The target is a bacterial DUF4287 domain-containing protein.

Target sequence: MSPHGIVAPPPPPDRQKAKGPASYFPSIETTYGQPVQHWIDLADARLDAEPHMQVVAWLKAEHGLGHGHANAVVAFVKAARSA

Starting binder: SKEEIKKKLFKLLDKIFDVFKKSKNKEEFLKRGRKLVLESYKEIFPEGPNPEVLESLLEALDWIAKDMDKYGKDEERAKNVIEIEKIALDDIN

In silico complex, binder last:
């Protein structure tokens, strides 16, 4: 459960590309077999205690995410918190 | 200062995107990009290492290179990596 209520964005309409961190969310779901909301919740919880780069490292080490996927999830959460 | 360092890092990230645009393939991009990152890193942090920042910059190059293998040379994808990296580096201490 995301402590800040950060919610995965809906998929973009046909004929539009997602921009920024969300552009990686379809491949995240395909690669790891979990909804992207799962990763958002984990990242949001860890960001209360650790900076961006440490949360990325934790997702890679403890959950097996690739660097780009982990970075995109954490960046999305940080951007959504600032919105 | 932290603000000066951040400005230099964001400028470096823009230069990485320029290197991407000028490079014909993954191998050229990685060679030119890594040289640029290592040289710029020494200028930005002359008094000591910041290994987390250096690793993050090098990982961004590897990420762009992996996308080039999978999707070809796509400026929009490379730009997404650069924007994400700016978010990552915005909260350095």
């Amino acid at each position: 459960m995301s402590p800040h209520g950060i919610v995965a964005p809906p998929p973009p309409p046909d004929r539009q590309k997602a921009k920024g961190p969300a552009s990686y969310f379809p491949s995240i779901e395909t690669t790891y077999g979990q909804p992207v909301q799962h990763w958002i919740d984990l990242a949001d919880a860890r960001l209360d205690a650790e900076p961006h780069m440490q949360v990325v490292a934790w997702l890679k080490a403890e959950h097996g995410l690739g660097h780009g996927h982990a970075n995109a999830v954490v960046a999305f959460v940080k951007a959504a918190r600032s919105a | 200062s932290k603000e000066e360092i951040k400005k230099k890092l964001f400028k470096l990230l823009d230069k990485i995107f320029d290197v991407f645009k000028k490079s014909k393939n993954k191998e050229e991009f990685l060679k030119r990009g890594r040289k640029l990152v290592l040289e710029s890193y020494k200028e930005i942090f002359p008094e000591g290492p910041n290994p987390e920042v250096l690793e993050s910059l090098l990982e961004a190059l590897d990420w762009i290179a992996k996308d080039m293998d999978k999707y070809g040379k796509d400026e929009e994808r490379a730009k997404n990596v650069i924007e994400i990296e700016k978010i990552a580096l915005d909260d350095i201490n």

Every structure here is computed rather than measured, so read each effect on binding as a prediction.

## Step 1: Ser56 and Glu76

With arginine in place of both Ser56 and Glu76 of the binder, is predicted binding tighter, looser or the same?

Result: Looser, so the starting design remains the incumbent. On binder helix 3, Ser56 only grazes the target's Met53, whereas Arg56 rests against it and hydrogen-bonds to target Asn71. On helix 4, Arg76 trades a faint contact with target Lys19 for packing against Lys17. These added contacts do not explain the loss, though positive charge near lysines may be unfavorable.

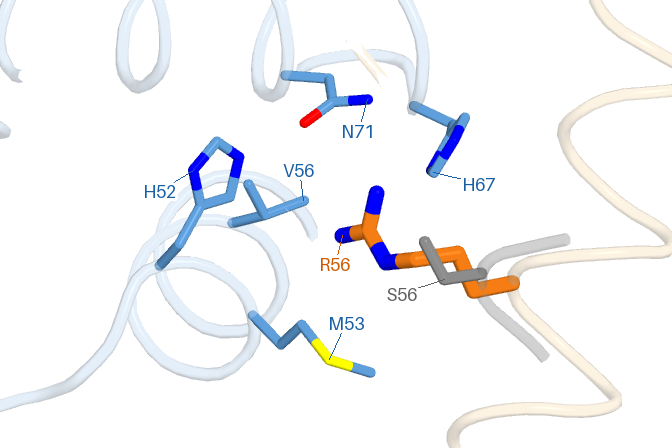
Arginine in place of Ser56 near target Met53 and Asn71, with the old side chain gray, the new one orange and target residues blue. The close-ups each come from a single predicted structure, whose polar contacts are dashed; the discussion ignores those that don't recur across predictions.

## Step 2: Val81

Is modelled binding gained or reduced with isoleucine in place of Val81?

Result: Gained, and Ile81 is carried forward. Either side chain on helix 4 only brushes the target's Tyr24. Elsewhere, binder Glu59 gains a hydrogen bond to target His67, while binder Asp67 loses one to Tyr24. The contacts give no clear cause; the larger side chain may adjust the binder's own packing.

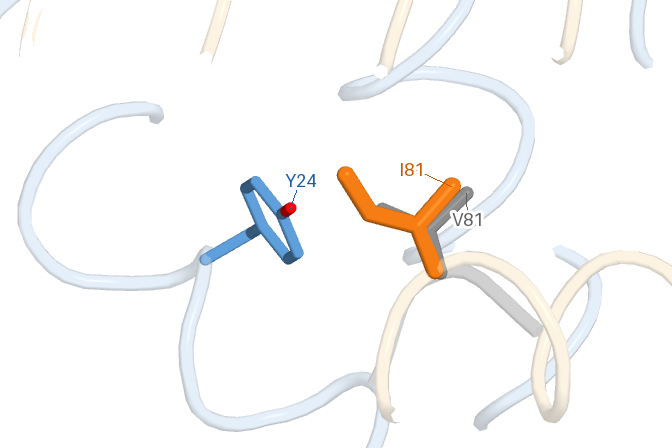
Isoleucine in place of Val81, beside target Tyr24.

## Step 3: Trp63

Glutamine in place of Trp63 would impair predicted recognition of the target. True?

Result: Not true; it stays about steady, and the incumbent is kept. The tryptophan on helix 3 hydrogen-bonds to the target's Tyr24 and lies against it, His67, Gly68 and Asn71. Glutamine scarcely reaches Tyr24 and Gly68, so the large ring appears less essential than its contacts suggest.

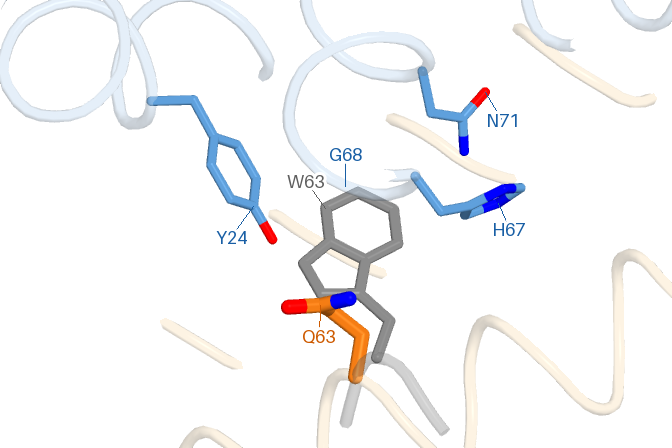
Glutamine in place of Trp63, with target Tyr24, His67, Gly68 and Asn71.

## Step 4: Trp63 and Leu89

Could methionine in place of Trp63, with tyrosine in place of Leu89, boost binding?

Result: No, predicted binding stays roughly level, and neither swap is kept. Flexible, nonpolar Met63 preserves packing against the target's Tyr24 and Gly68 but loses the ring's other contacts. On helix 4, Tyr89 leans on target Met53 as leucine does.

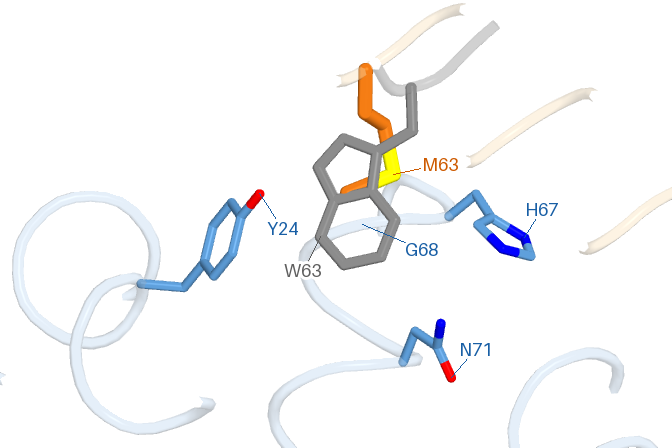
Methionine in place of Trp63, near target Tyr24 and Gly68.

## Step 5: Ala60 and Ile87

What is your verdict on arginine in place of Ala60 and valine in place of Ile87: tighter, looser or the same?

Result: Far looser in the prediction, so the incumbent stands. Ala60 on helix 3 lightly touches the target's His67, and Ile87 on helix 4 nestles against target Ala75 and Lys78. The variant cannot be placed reliably on the target. Arginine may crowd the interface, or valine may be too short, but the pair does not separate these possibilities.

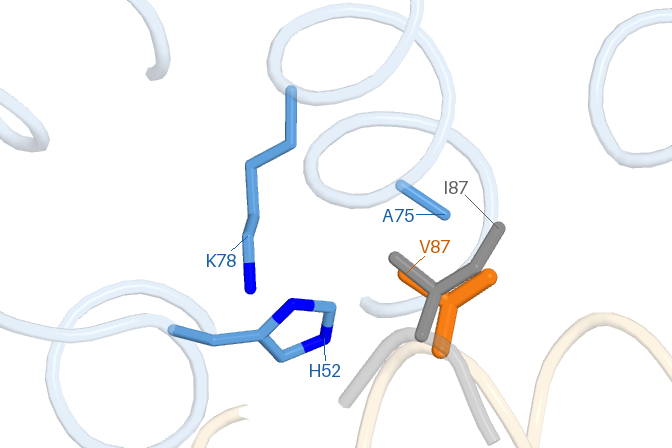
Valine in place of Ile87, with target His52, Ala75 and Lys78.

## Step 6: Glu59 and Ile84

Is predicted binding gained or reduced with aspartate in place of Glu59 and tyrosine in place of Ile84?

Result: Reduced, and both are dropped. Asp59 on helix 3 keeps the salt bridge to the target's Lys60 but loses the hydrogen bond to His67. Ile84 on helix 4 sits against target Pro21, Tyr24 and Asn71; the bulkier tyrosine keeps only Pro21 of these and bonds to the backbone of target Gly20. Binder Asn80 loses its hold on Gly20 and Ser23, suggesting that tyrosine displaces it.

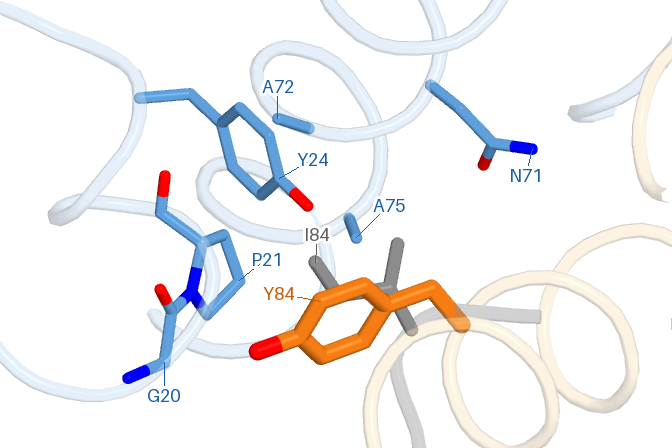
Tyrosine in place of Ile84, near target Gly20, Pro21, Tyr24 and Asn71.

## Step 7: Glu76 and Ile87

Aspartate in place of Glu76, with phenylalanine in place of Ile87, would impair recognition. True?

Result: Not true; computed recognition is about unchanged, and the incumbent stays. Asp76 gives up a marginal contact with the target's Lys17. Phe87 retains the packing against target Ala75 and Lys78 and also reaches Ala79, so this patch seems to have room for a larger hydrophobic group.

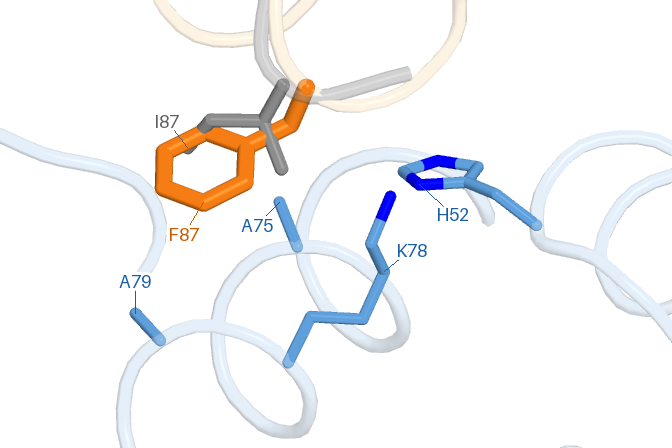
Phenylalanine in place of Ile87, near target Ala75, Lys78 and Ala79.

## Step 8: Asn80

Could tyrosine in place of Asn80 strengthen the binder's grip?

Result: No, it is predicted to weaken it, and Asn80 stays. From helix 4, asparagine's small amide hydrogen-bonds to the target's Ser23 and the backbone of Gly20. Tyrosine lies against target Lys19 and Gly20 but makes neither bond, and its packing apparently fails to compensate.

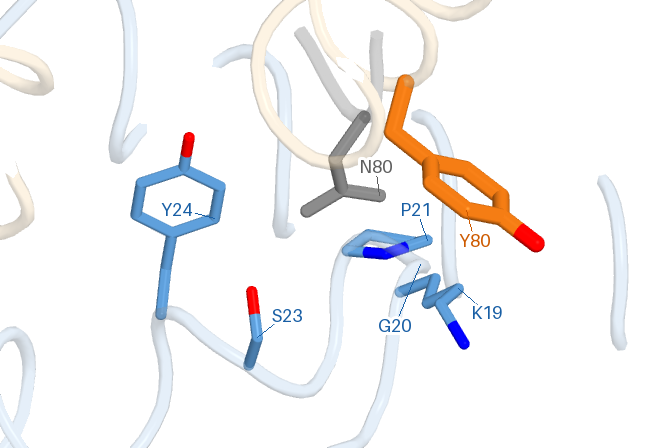
Tyrosine in place of Asn80, near target Lys19, Gly20 and Ser23.

## Step 9: Ile81 and Leu89

Does valine in place of Ile81, with glutamate in place of Leu89, leave modelled binding tighter, looser or the same?

Result: Looser, so the incumbent holds. Position 81 still just skims the target's Tyr24, but valine undoes the favorable swap of step 2. Charged Glu89 also loses most of leucine's contact with the target's nonpolar Met53, which may add to the cost.

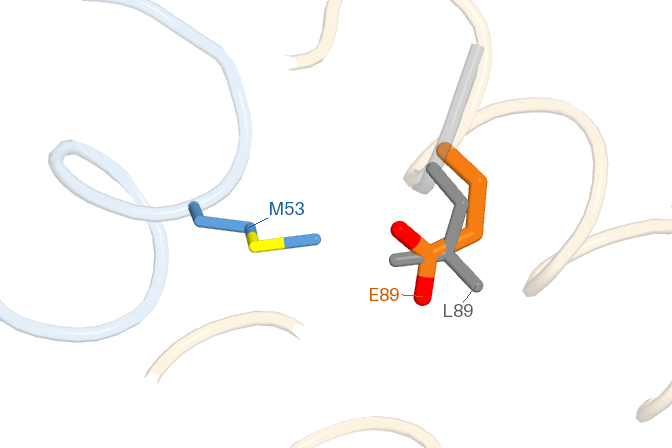
Glutamate in place of Leu89, beside target Met53.

## Step 10: Ile84 and Ala88

Is binding gained or reduced with valine in place of Ile84 and isoleucine in place of Ala88?

Result: Greatly reduced, by prediction, and neither swap survives. No trustworthy bound arrangement emerges, so the new contacts are unknown. In the incumbent, Ala88 on helix 4 fits against the target's His52, where a branched side chain might clash. Shortening residue 84 might also loosen its packing against target Pro21, Tyr24 and Asn71.

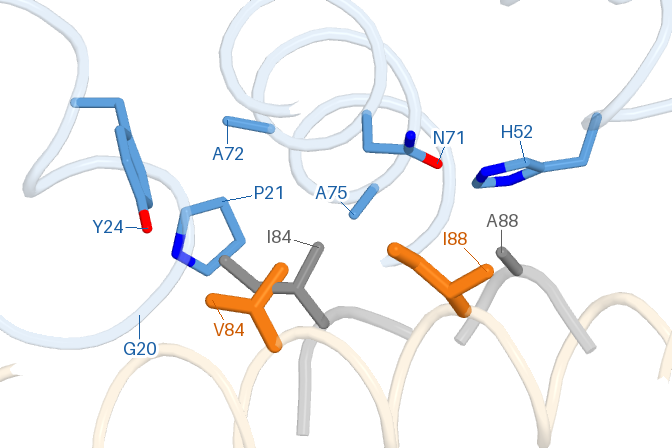
Valine in place of Ile84 and isoleucine in place of Ala88, near target Pro21, Tyr24, His52 and Asn71.

## Step 11: Trp63 and Ile87

Glutamine in place of both Trp63 and Ile87 would impair recognition. True?

Result: True, predicted recognition suffers badly, and the incumbent remains. Gln63 packs only against the target's Tyr24. Gln87 keeps the backbone hydrogen bond to target Lys78 but loses the packing against Ala75 and Lys78. Since Gln63 alone is neutral in step 3, suspicion falls on the polar residue at 87, alone or in combination.

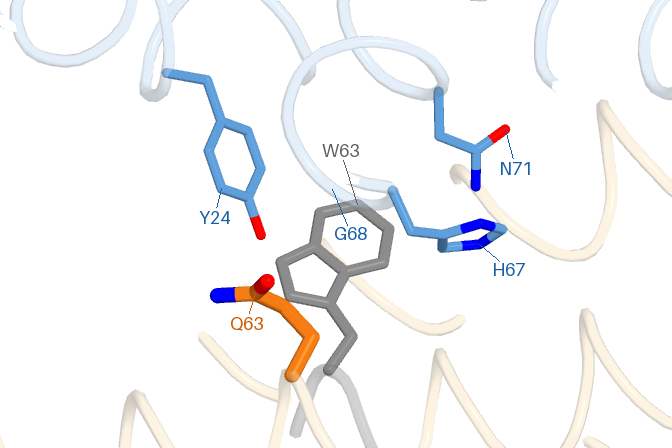
Glutamine in place of Trp63, near target Tyr24 and Gly68.

## Step 12: Ile84

Could glutamate in place of Ile84 boost affinity?

Result: No, expected affinity stays about level, and Ile84 is retained. Glu84 loses the packing against the target's Tyr24 and Asn71 but meets Pro21 and Ala72, and its backbone hydrogen-bonds to Asn71. Binder Glu76 also gains a salt bridge to target Lys17. Position 84 evidently need not be strictly hydrophobic.

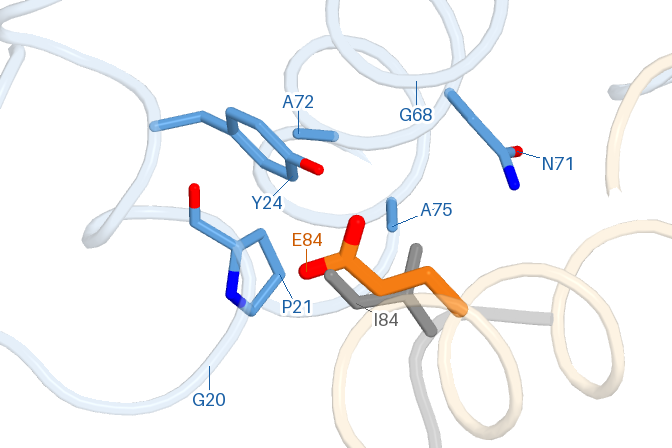
Glutamate in place of Ile84, near target Pro21, Asn71 and Ala72.

## Step 13: Glu59

What is your verdict on leucine in place of Glu59: tighter, looser or the same?

Result: Tighter in the model, and Leu59 joins the incumbent. Leucine gives up the salt bridge to the target's Lys60 and the hydrogen bond to His67, yet still rests on that histidine. Binder Ile84 gains packing against target Ala72 and Ala75. A nonpolar side chain may cover His67 without the cost of stripping water from a charge.

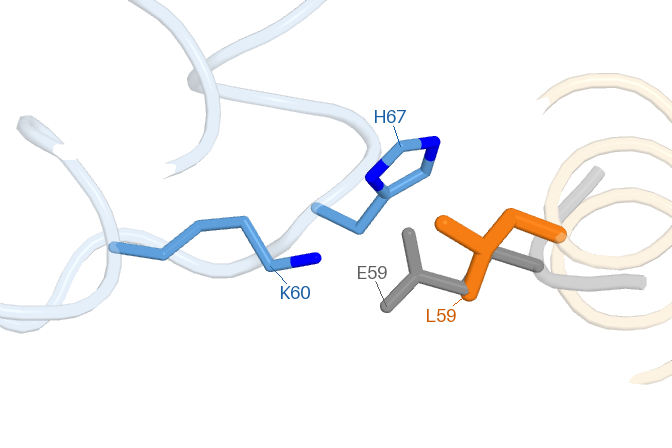
Leucine in place of Glu59, with target Lys60 and His67.

## Step 14: Ser56 and Asp67

Is predicted binding gained or reduced with phenylalanine in place of Ser56 and glutamate in place of Asp67?

Result: Gained, and both helix 3 swaps are kept. Where serine hardly reaches the target's Met53, the phenyl ring spreads across target Met53, Val56, His67 and Asn71. Glu67, one carbon longer than aspartate, turns a glancing contact with target Tyr24 into packing and a hydrogen bond. Either swap, or both, could supply the benefit.

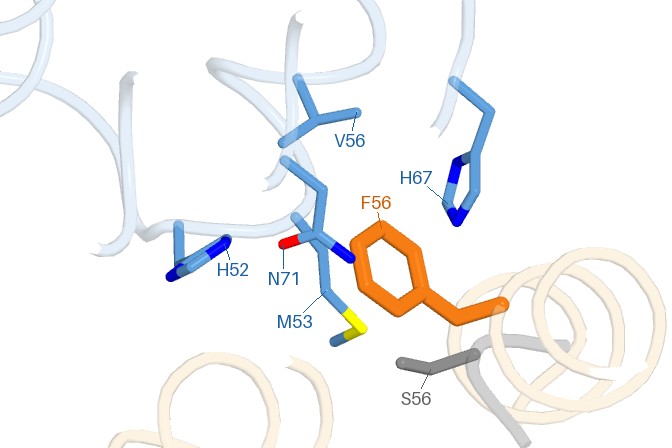
Phenylalanine in place of Ser56, near target Met53, Val56, His67 and Asn71.

## Step 15: Asn80 and Ile84

Threonine in place of both Asn80 and Ile84 would impair recognition. True?

Result: True, modelled recognition weakens, and the pair is discarded. Thr80 still touches the target's Gly20 but loses the hydrogen bonds to it and Ser23. Thr84 keeps target Asn71 while letting go of Pro21 and Tyr24. Threonine may lack the reach needed at either position.

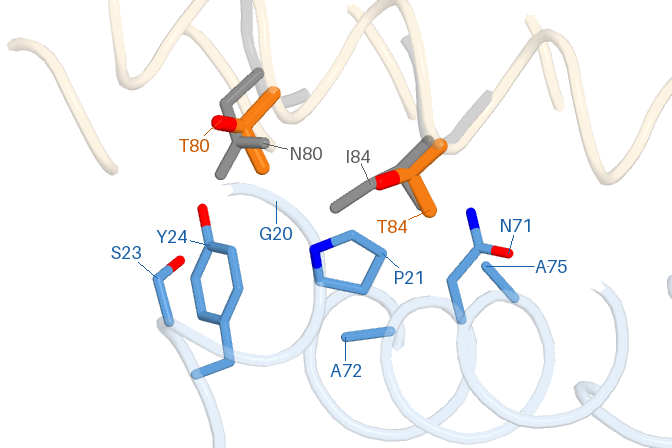
Threonine in place of Asn80 and Ile84, near target Gly20, Pro21, Ser23 and Tyr24.

## Step 16: Glu52 and Ala60

Could threonine in place of Glu52, with tyrosine in place of Ala60, boost binding?

Result: No, predicted binding falls, and the incumbent is unchanged. On helix 3, Thr52 meets the target's Met53 as glutamate does. Tyr60 replaces alanine's slight touch on target His67 with packing and a hydrogen bond to Asn71, but binder Phe56 loses its own contact with Asn71. The two rings may compete for space.

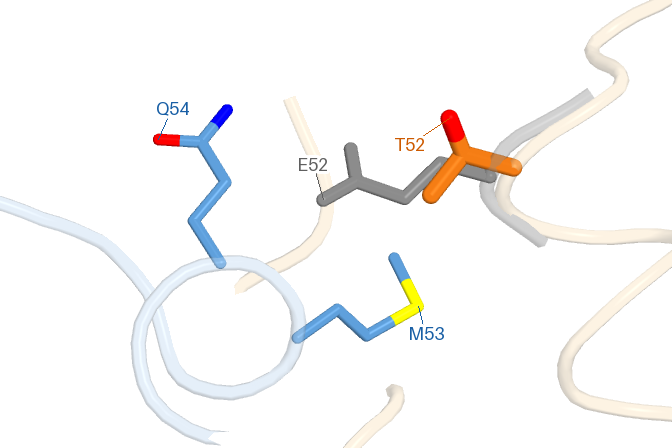
Threonine in place of Glu52, with target Met53 and Gln54.

## Step 17: Glu85 and Ile92

With asparagine in place of Glu85 and valine in place of Ile92, is computed binding tighter, looser or the same?

Result: Tighter, and both are adopted. On helix 4, Asn85 surrenders glutamate's hydrogen bonds to the target's His67 and Asn71 and only grazes the latter. In the terminal loop, Val92 settles against target Met53, which isoleucine merely brushes. Better packing or the removal of an interface charge could help, but neither is tested alone.

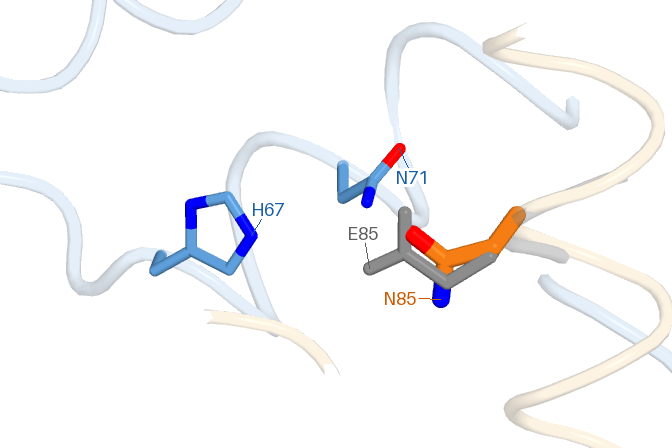
Asparagine in place of Glu85, with target His67 and Asn71.

## What the predictions favor

The best design carries Phe56, Leu59, Glu67, Ile81, Asn85 and Val92. It is predicted to bind far better than the starting design, with a confidently modelled interface.

Final binder: SKEEIKKKLFKLLDKIFDVFKKSKNKEEFLKRGRKLVLESYKEIFPEGPNPEVLEFLLLALDWIAKEMDKYGKDEERAKNIIEINKIALDDVN

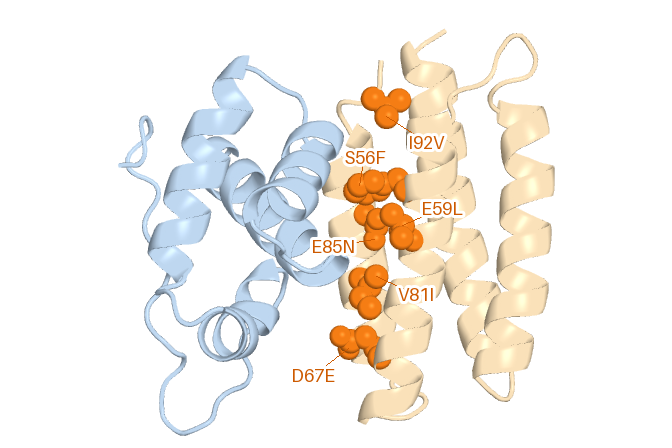
The final complex, with the target pale blue, the binder pale orange and side chains that differ from the start as orange spheres.

On binder helix 3, the predictions favor nonpolar cover for the target's Met53, Val56 and His67, supplied by an aromatic ring at 56 and leucine at 59. Binder Glu67 and Trp63 both engage target Tyr24, although position 63 tolerates methionine or glutamine.

On helix 4, they favor asparagine at 80 for its bonds to target Gly20 and Ser23, and isoleucine over valine at 81. Position 84 suits a side chain that reaches target Pro21 without crowding binder Asn80, and 87 suits a sizeable hydrophobic group against target Ala75 and Lys78. Beyond the helix, binder Asp91 pairs with target Lys78, and binder Val92 adds cover for target Met53.

The predictions argue against tyrosine at 80 and, less certainly because the swaps come in pairs, against bulk at 60 or 88, valine or glutamine at 87, and tyrosine, valine or threonine at 84. Overall they favor close nonpolar packing with a few well-placed hydrogen bonds, even when that means giving up a salt bridge.